Edits to a minibinder against methylated-DNA--protein-cysteine methyltransferase

The target was methylated-DNA--protein-cysteine methyltransferase, with this sequence: MKSIFFYETSIGKIGIAEEGNAITNLYFHGEDVPEDAVVNETELLKEAGRQLQEYLAGERKEFDLPLSPVGTEFMQRVWDALCEIPYGETRCYQEIAQRIGNPKASRAVGLANNRNPIPIYIPCHRIIGKNGKLTGFRSGLGLKERLLELEEQHKDL

The starting minibinder was: QEYSEDELEEMLDQILERIMMRFSGAPTDRMFELLEEFYDAVMSGSLSSAEAEEMQRAILREFRRNSPGDEEDEELEALMLRFFRAMLDHQ

Predicted starting complex, target first:
Amino acid sequence: MKSIFFYETSIGKIGIAEEGNAITNLYFHGEDVPEDAVVNETELLKEAGRQLQEYLAGERKEFDLPLSPVGTEFMQRVWDALCEIPYGETRCYQEIAQRIGNPKASRAVGLANNRNPIPIYIPCHRIIGKNGKLTGFRSGLGLKERLLELEEQHKDL
Amino acid sequence: QEYSEDELEEMLDQILERIMMRFSGAPTDRMFELLEEFYDAVMSGSLSSAEAEEMQRAILREFRRNSPGDEEDEELEALMLRFFRAMLDHQ
Repeated sequence: MKSIFFYETSIGKIGIAEEGNAITNLYFHGEDVPEDAVVNETELLKEAGRQLQEYLAGERKEFDLPLSPVGTEFMQRVWDALCEIPYGETRCYQEIAQRIGNPKASRAVGLANNRNPIPIYIPCHRIIGKNGKLTGFRSGLGLKERLLELEEQHKDL
Repeated sequence: QEYSEDELEEMLDQILERIMMRFSGAPTDRMFELLEEFYDAVMSGSLSSAEAEEMQRAILREFRRNSPGDEEDEELEALMLRFFRAMLDHQ
């Protein structure tokens, strides 16, 4: 059974979902949520919401939450590599492709990045193109830039 | 018909995404790398038409070896063949 709850944040109303005591999804403002999810603020969701608010305020640099993103084996390798990117740093698609052992598959890495079901907690905003060009971001490039600026402003504090 | 570079990129991305959602494991990894290498080599002008055709055959062989051959896979193969023709026409 998937539980979902919504939090009012500086970046809009955010839905966070969990199943089996792990976070499975984050939904940005205006995104469709699954009809079969039950609105229920579990203790895990309450904690996830608290950590999200701390992050958006620049007070948290790392998340301490169980995550269970659903996706194919290739996608999960990409998402695991994204989680290794430190707060306030970025990597290009080729660096991630090399990290997962597929150095010639940087476009596929970008596509997997765009299918990240738990943005922010899995920091897909920290991956960029080699000219700063983005290959898409689920909530638009404006939010990606805001998250990167937030991290740049707080990385030494 | 002629396709712009943006349209060719969109076709590549559609193919990569459908492979990503359809297949798993080492065959998927190989198909990504072969397709992206093919695209980059054709767009950079580093392949002859004969070399490009040889790469296309390698990609299709890998796909067919690992595809169960249902209707969804037939549609994906058709998309790949259309993409290959568009790429050869572009160079």

All structures and binding changes described here were computed, and none was measured at the bench.

The first variant changed the binder's glutamate 37 to arginine. Glu37, on the second helix, had formed a salt bridge with target Lys104. Predicted affinity decreased sharply. The arginine still lay against Lys104, but a charge pair had become two neighbouring positive charges, which probably accounted for the loss.

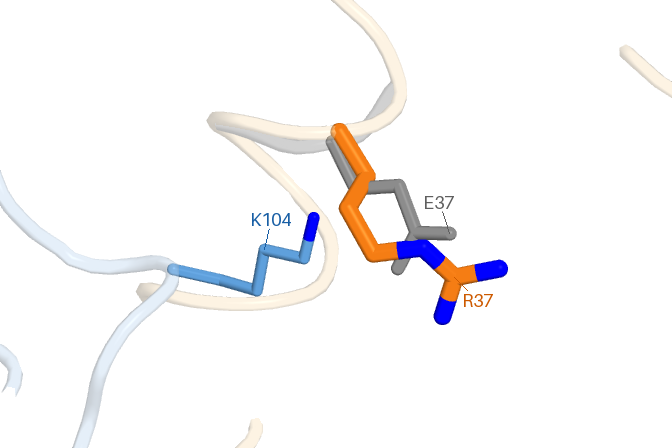
Glutamate 37 to arginine beside target Lys104, with the old side chain in gray, the new one in orange and the target in blue. Dashes in these pictures mark polar contacts in a single prediction; some don't hold up in repeat predictions, and the text doesn't count them.

On the binder's first helix, methionine 20 was changed to glutamate. Met20 had packed against target Phe74, Met75, Ala108 and Ala112. The edit was predicted to diminish binding greatly. No reliable pose emerged, though burying a carboxylate in such a nonpolar patch would be expected to cost dearly.

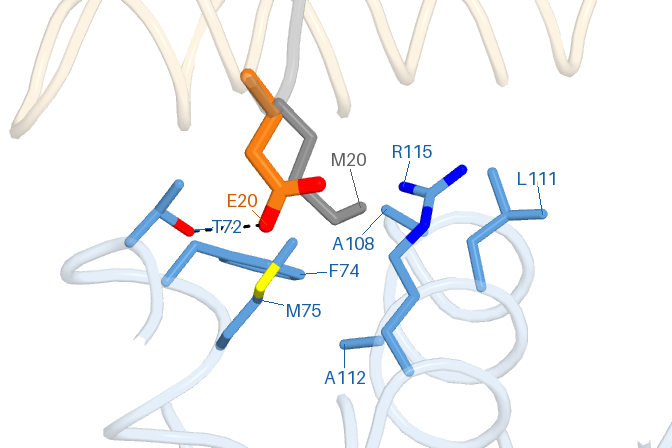
Methionine 20 to glutamate, with target residues including Phe74, Met75, Ala108 and Ala112.

Aspartate 13 to threonine replaced a first-helix residue that paired with target Arg107 and leaned on Leu111. Predicted affinity decreased. Threonine kept the Leu111 contact and lost the salt bridge, while binder Glu36 and Tyr39 picked up contacts with Arg107. With contacts both lost and gained, the cause was unclear.

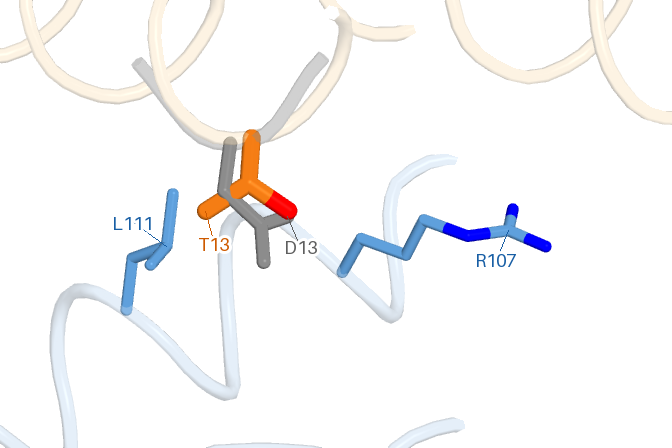
Aspartate 13 to threonine, with target Arg107 and Leu111.

Aspartate 29 to glycine removed a second-helix side chain that formed a salt bridge with target Arg77 and a hydrogen bond with Asn102. This was predicted to boost binding, and the variant became the incumbent. Gly29 only grazed target Phe74, Arg77, Asn102 and Ala105. Perhaps the aspartate's polar contacts had not repaid the cost of fitting it there, and its removal let the helix settle more comfortably.

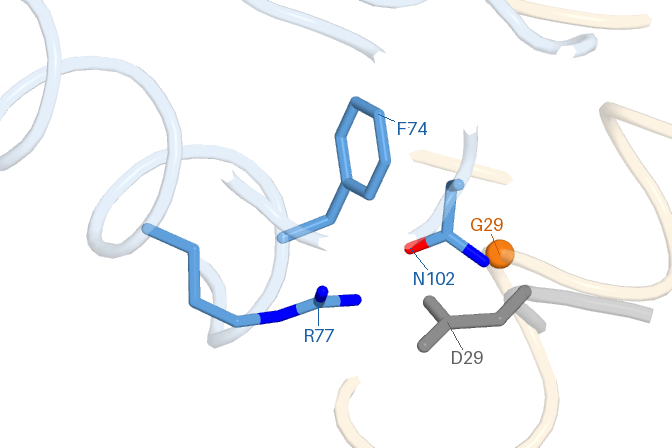
Aspartate 29 to glycine, with target Phe74, Arg77 and Asn102.

Next came leucine 16 to methionine, at a first-helix position that rested on target Leu111 in the new incumbent. Predicted affinity was essentially unchanged, so Leu16 stayed. Methionine reached target Arg107 and Ala108 as well, and binder Glu9 paired with Arg107, but either hydrophobic side chain seemed adequate.

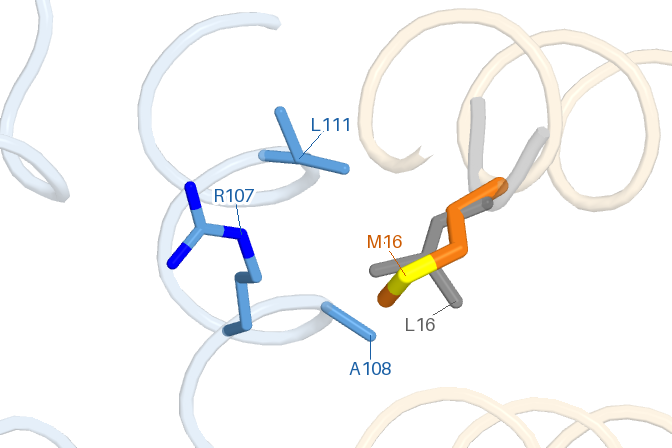
Leucine 16 to methionine, with target Arg107, Ala108 and Leu111.

Methionine 20 to phenylalanine altered the residue lying among target Phe74, Met75, Ala108 and Ala112, whose backbone also hydrogen-bonded to Thr72. Predicted affinity fell steeply. The ring touched the same four residues plus Leu111, but the Thr72 bond disappeared and binder Met21 lost contact with target Met75. A rigid ring probably fitted poorly where a flexible chain could adapt, so hydrophobicity alone was not enough.

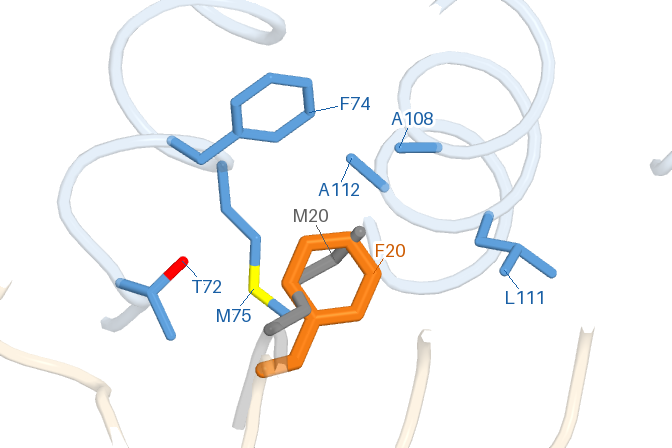
Methionine 20 to phenylalanine, with target Thr72, Phe74, Met75, Ala108, Leu111 and Ala112.

The neighbouring edit, methionine 21 to phenylalanine, concerned a side chain lying against target Met75 and Arg115. It was predicted to diminish binding. Phenylalanine kept both partners, and the contacts offered no explanation for the decrease.

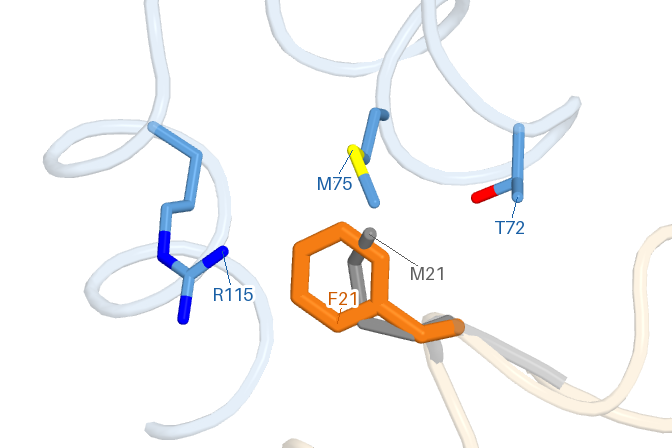
Methionine 21 to phenylalanine, with target Thr72, Met75 and Arg115.

On the second helix, phenylalanine 32 was changed to leucine. Phe32 had packed against target Phe74 and Ala108. Predicted binding held about level, and the incumbent stood. Leucine made the same contacts, suggesting that this spot needed nonpolar bulk but not necessarily a ring.

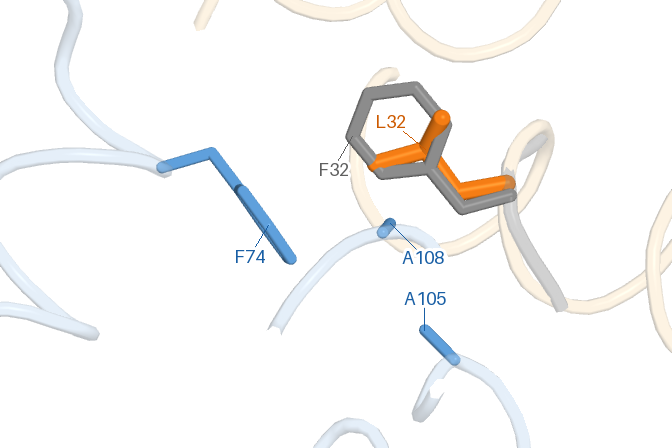
Phenylalanine 32 to leucine, with target Phe74, Ala105 and Ala108.

Aspartate 13 to lysine reversed the charge of a residue that still formed a salt bridge with target Arg107. Predicted affinity increased, and this variant, which also carried Gly29, became the incumbent. Lys13 itself merely brushed target Leu111, while binder Glu9 and Glu36 formed salt bridges with Arg107 and Tyr39 packed against it. The lysine may have favored this rearrangement around the arginine. That reading was tentative, since the threonine variant had gained the same Glu36 and Tyr39 contacts, and the Glu9 pairing had appeared before without benefit.

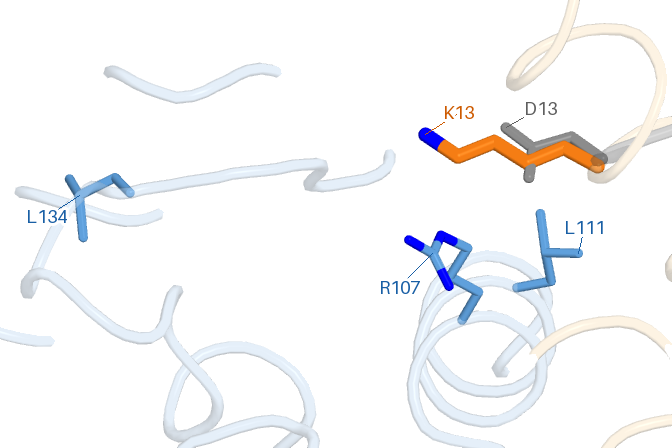
Aspartate 13 to lysine, with target Arg107, Leu111 and Leu134.

Glutamate 36 to tyrosine followed. From the second helix, Glu36 had packed against target Ala105 and Arg107, paired with the arginine's charge, and hydrogen-bonded to the backbone of Ser106, Arg107 and Ala108. Predicted affinity dropped greatly. The variant could not be placed with confidence. Those three target residues begin a helix, where exposed backbone amides welcome a carboxylate, and tyrosine presumably could not supply that cap.

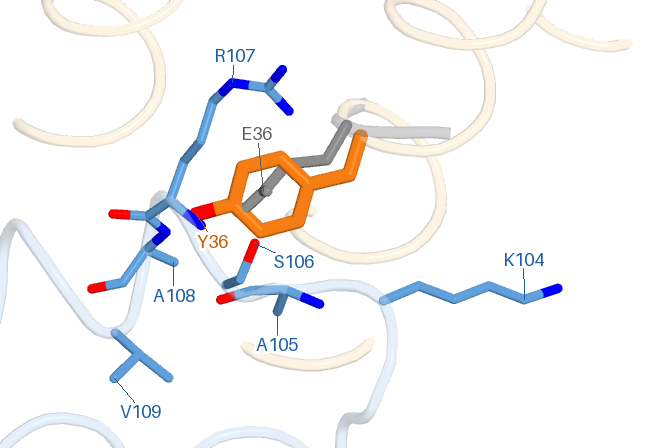
Glutamate 36 to tyrosine, with the variant laid onto the earlier design's pose beside target Lys104 through Val109.

Methionine 21 to leucine revisited the binder's contact with target Met75 and Arg115. Predicted affinity scarcely moved, and the edit was not kept. Leucine touched both residues, apparently serving as a fair substitute of similar size.

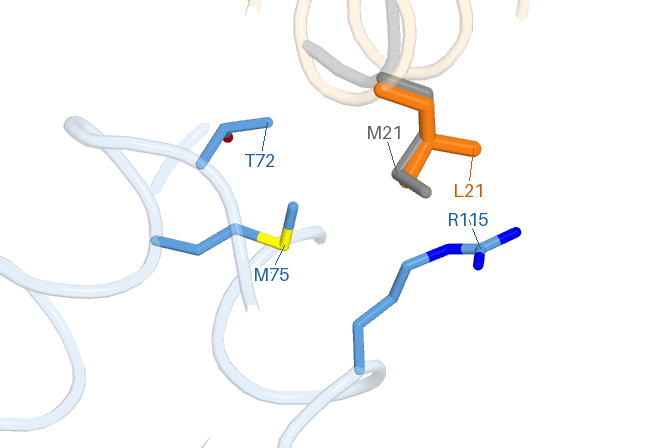
Methionine 21 to leucine, with target Thr72, Met75 and Arg115.

In the loop between the binder's first two helices, glycine 25 was changed to methionine. Gly25 had only skimmed target Glu73. The edit was predicted to leave binding much as it was, and the incumbent remained. The methionine found no consistent partner on the target, which probably explained its small effect.

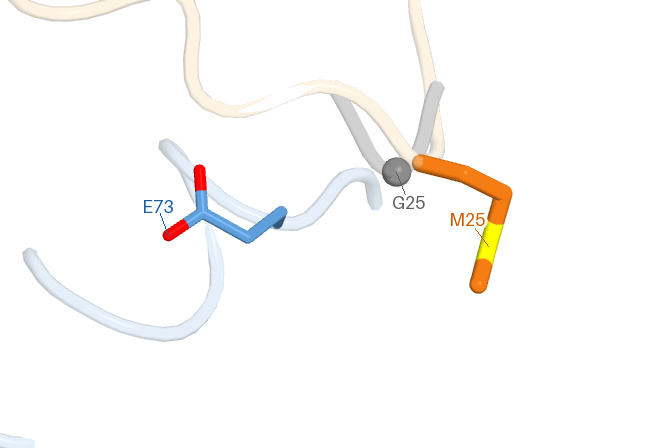
Glycine 25 to methionine, with target Glu73.

Methionine 21 to tyrosine again replaced the side chain between target Met75 and Arg115. No appreciable change in affinity was predicted, so Met21 stayed. Tyrosine packed against target Thr72 and Met75, leaving Arg115. Binder Gly25 gained a backbone hydrogen bond to target Glu73, while binder Leu12, Met20 and Ser24 each lost a contact. These shifts may have cancelled out, though why tyrosine was tolerated when phenylalanine, in an earlier incumbent, was not remained unresolved.

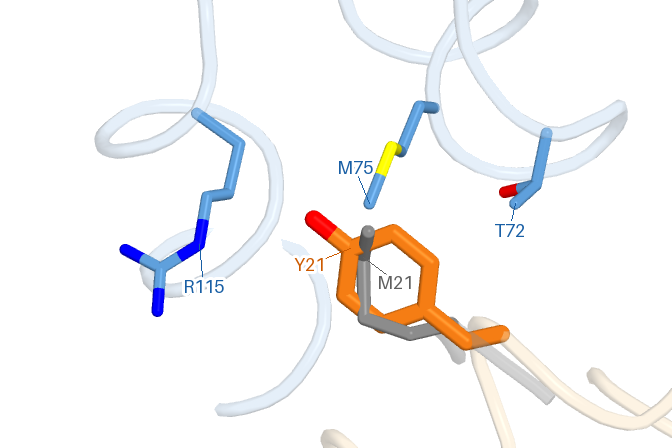
Methionine 21 to tyrosine, with target Thr72, Met75 and Arg115.

Glycine 29 to leucine put a side chain where the binder had made only glancing contact with target Phe74, Arg77 and Asn102. This was predicted to diminish binding. Leucine packed against Phe74 and Asn102, but binder Ser24 lost target Thr72 and binder Glu33 lost target Ala105. Since glycine had outperformed both aspartate and leucine, the likeliest reading was that the site had little room.

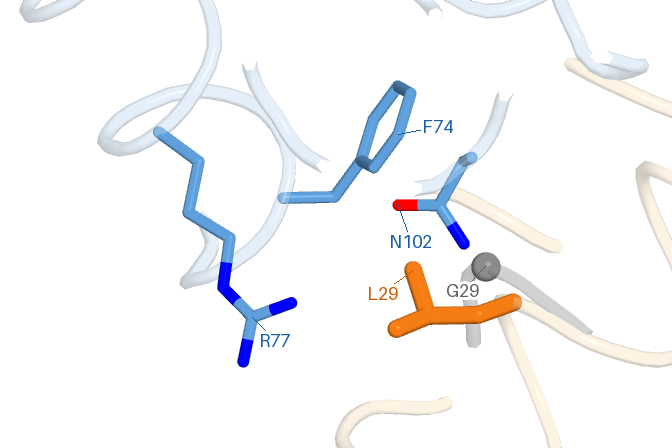
Glycine 29 to leucine, with target Phe74, Arg77 and Asn102.

Glutamate 36 to leucine exchanged the carboxylate that bound target Arg107 and the backbone of Ser106 through Ala108 for a nonpolar group. A large decrease in affinity was predicted. As with tyrosine, there was no trustworthy pose. Leucine is much closer to glutamate in size, which pointed to the lost charge and hydrogen bonds as the shared problem.

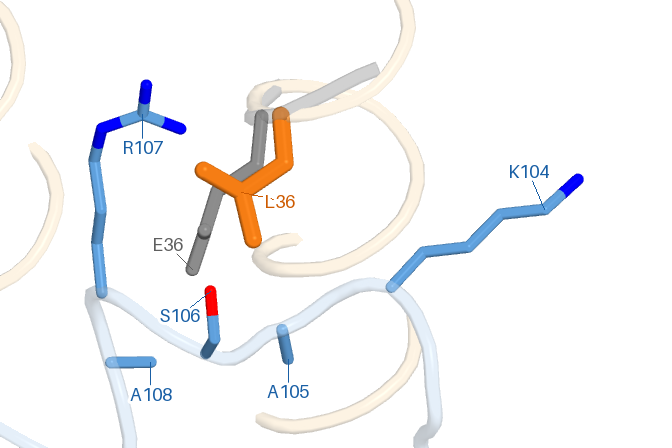
Glutamate 36 to leucine, with the variant laid onto the earlier design's pose beside target Lys104 through Ala108.

Glutamate 33 to threonine shortened a second-helix residue that lay along target Asn102, Lys104 and Ala105 and hydrogen-bonded to the Lys104 backbone. It was predicted to diminish binding substantially. Threonine retained only packing against Lys104, although the backbone of binder Gly29 gained a hydrogen bond to Asn102. The short, branched side chain probably could not reach along the target's loop as glutamate had.

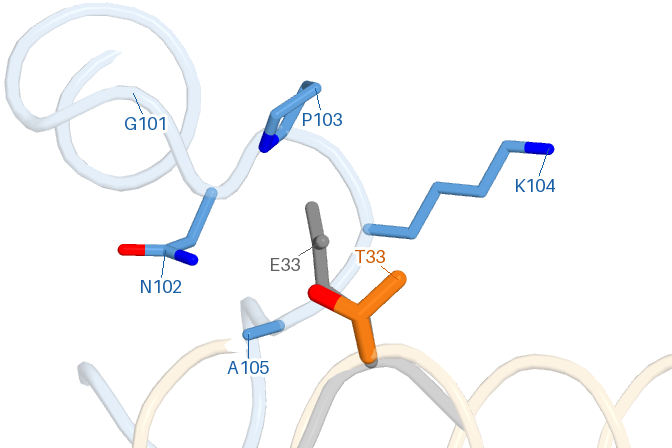
Glutamate 33 to threonine, with the target loop from Gly101 to Ala105.

The best design overall carried two edits, aspartate 29 to glycine and aspartate 13 to lysine. It had a confidently modelled interface and a predicted affinity far above that of the starting design. Its sequence was: QEYSEDELEEMLKQILERIMMRFSGAPTGRMFELLEEFYDAVMSGSLSSAEAEEMQRAILREFRRNSPGDEEDEELEALMLRFFRAMLDHQ

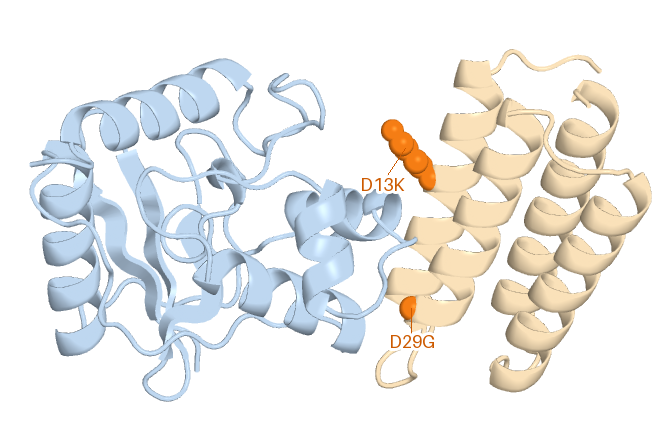
The whole final complex, with the target in pale blue, the binder in pale orange and the edited positions 13 and 29 as orange spheres.

The predictions favored a binder that laid a flexible hydrophobic side chain, Met20, into the patch formed by target Phe74, Met75, Ala108, Leu111 and Ala112, and they disfavored both a carboxylate and a phenyl ring there. The surrounding binder positions were more forgiving: leucine or methionine served at 16, phenylalanine or leucine at 32, and methionine, leucine or tyrosine at 21, though not phenylalanine. Extra bulk at loop position 25 offered nothing.

They also favored three glutamates on the binder's second helix: Glu36 to cap the target helix beginning at Ser106 and pair with Arg107, Glu33 to reach the Lys104 backbone, and Glu37 to meet that lysine's charge. Every replacement tried at these positions carried a large predicted cost. Not every salt bridge was worth keeping, however. The predictions preferred glycine to either larger residue at 29, and lysine to aspartate at 13, where threonine was disfavored, leaving binder Glu9, Glu36 and Asp40 to pair with target Arg107.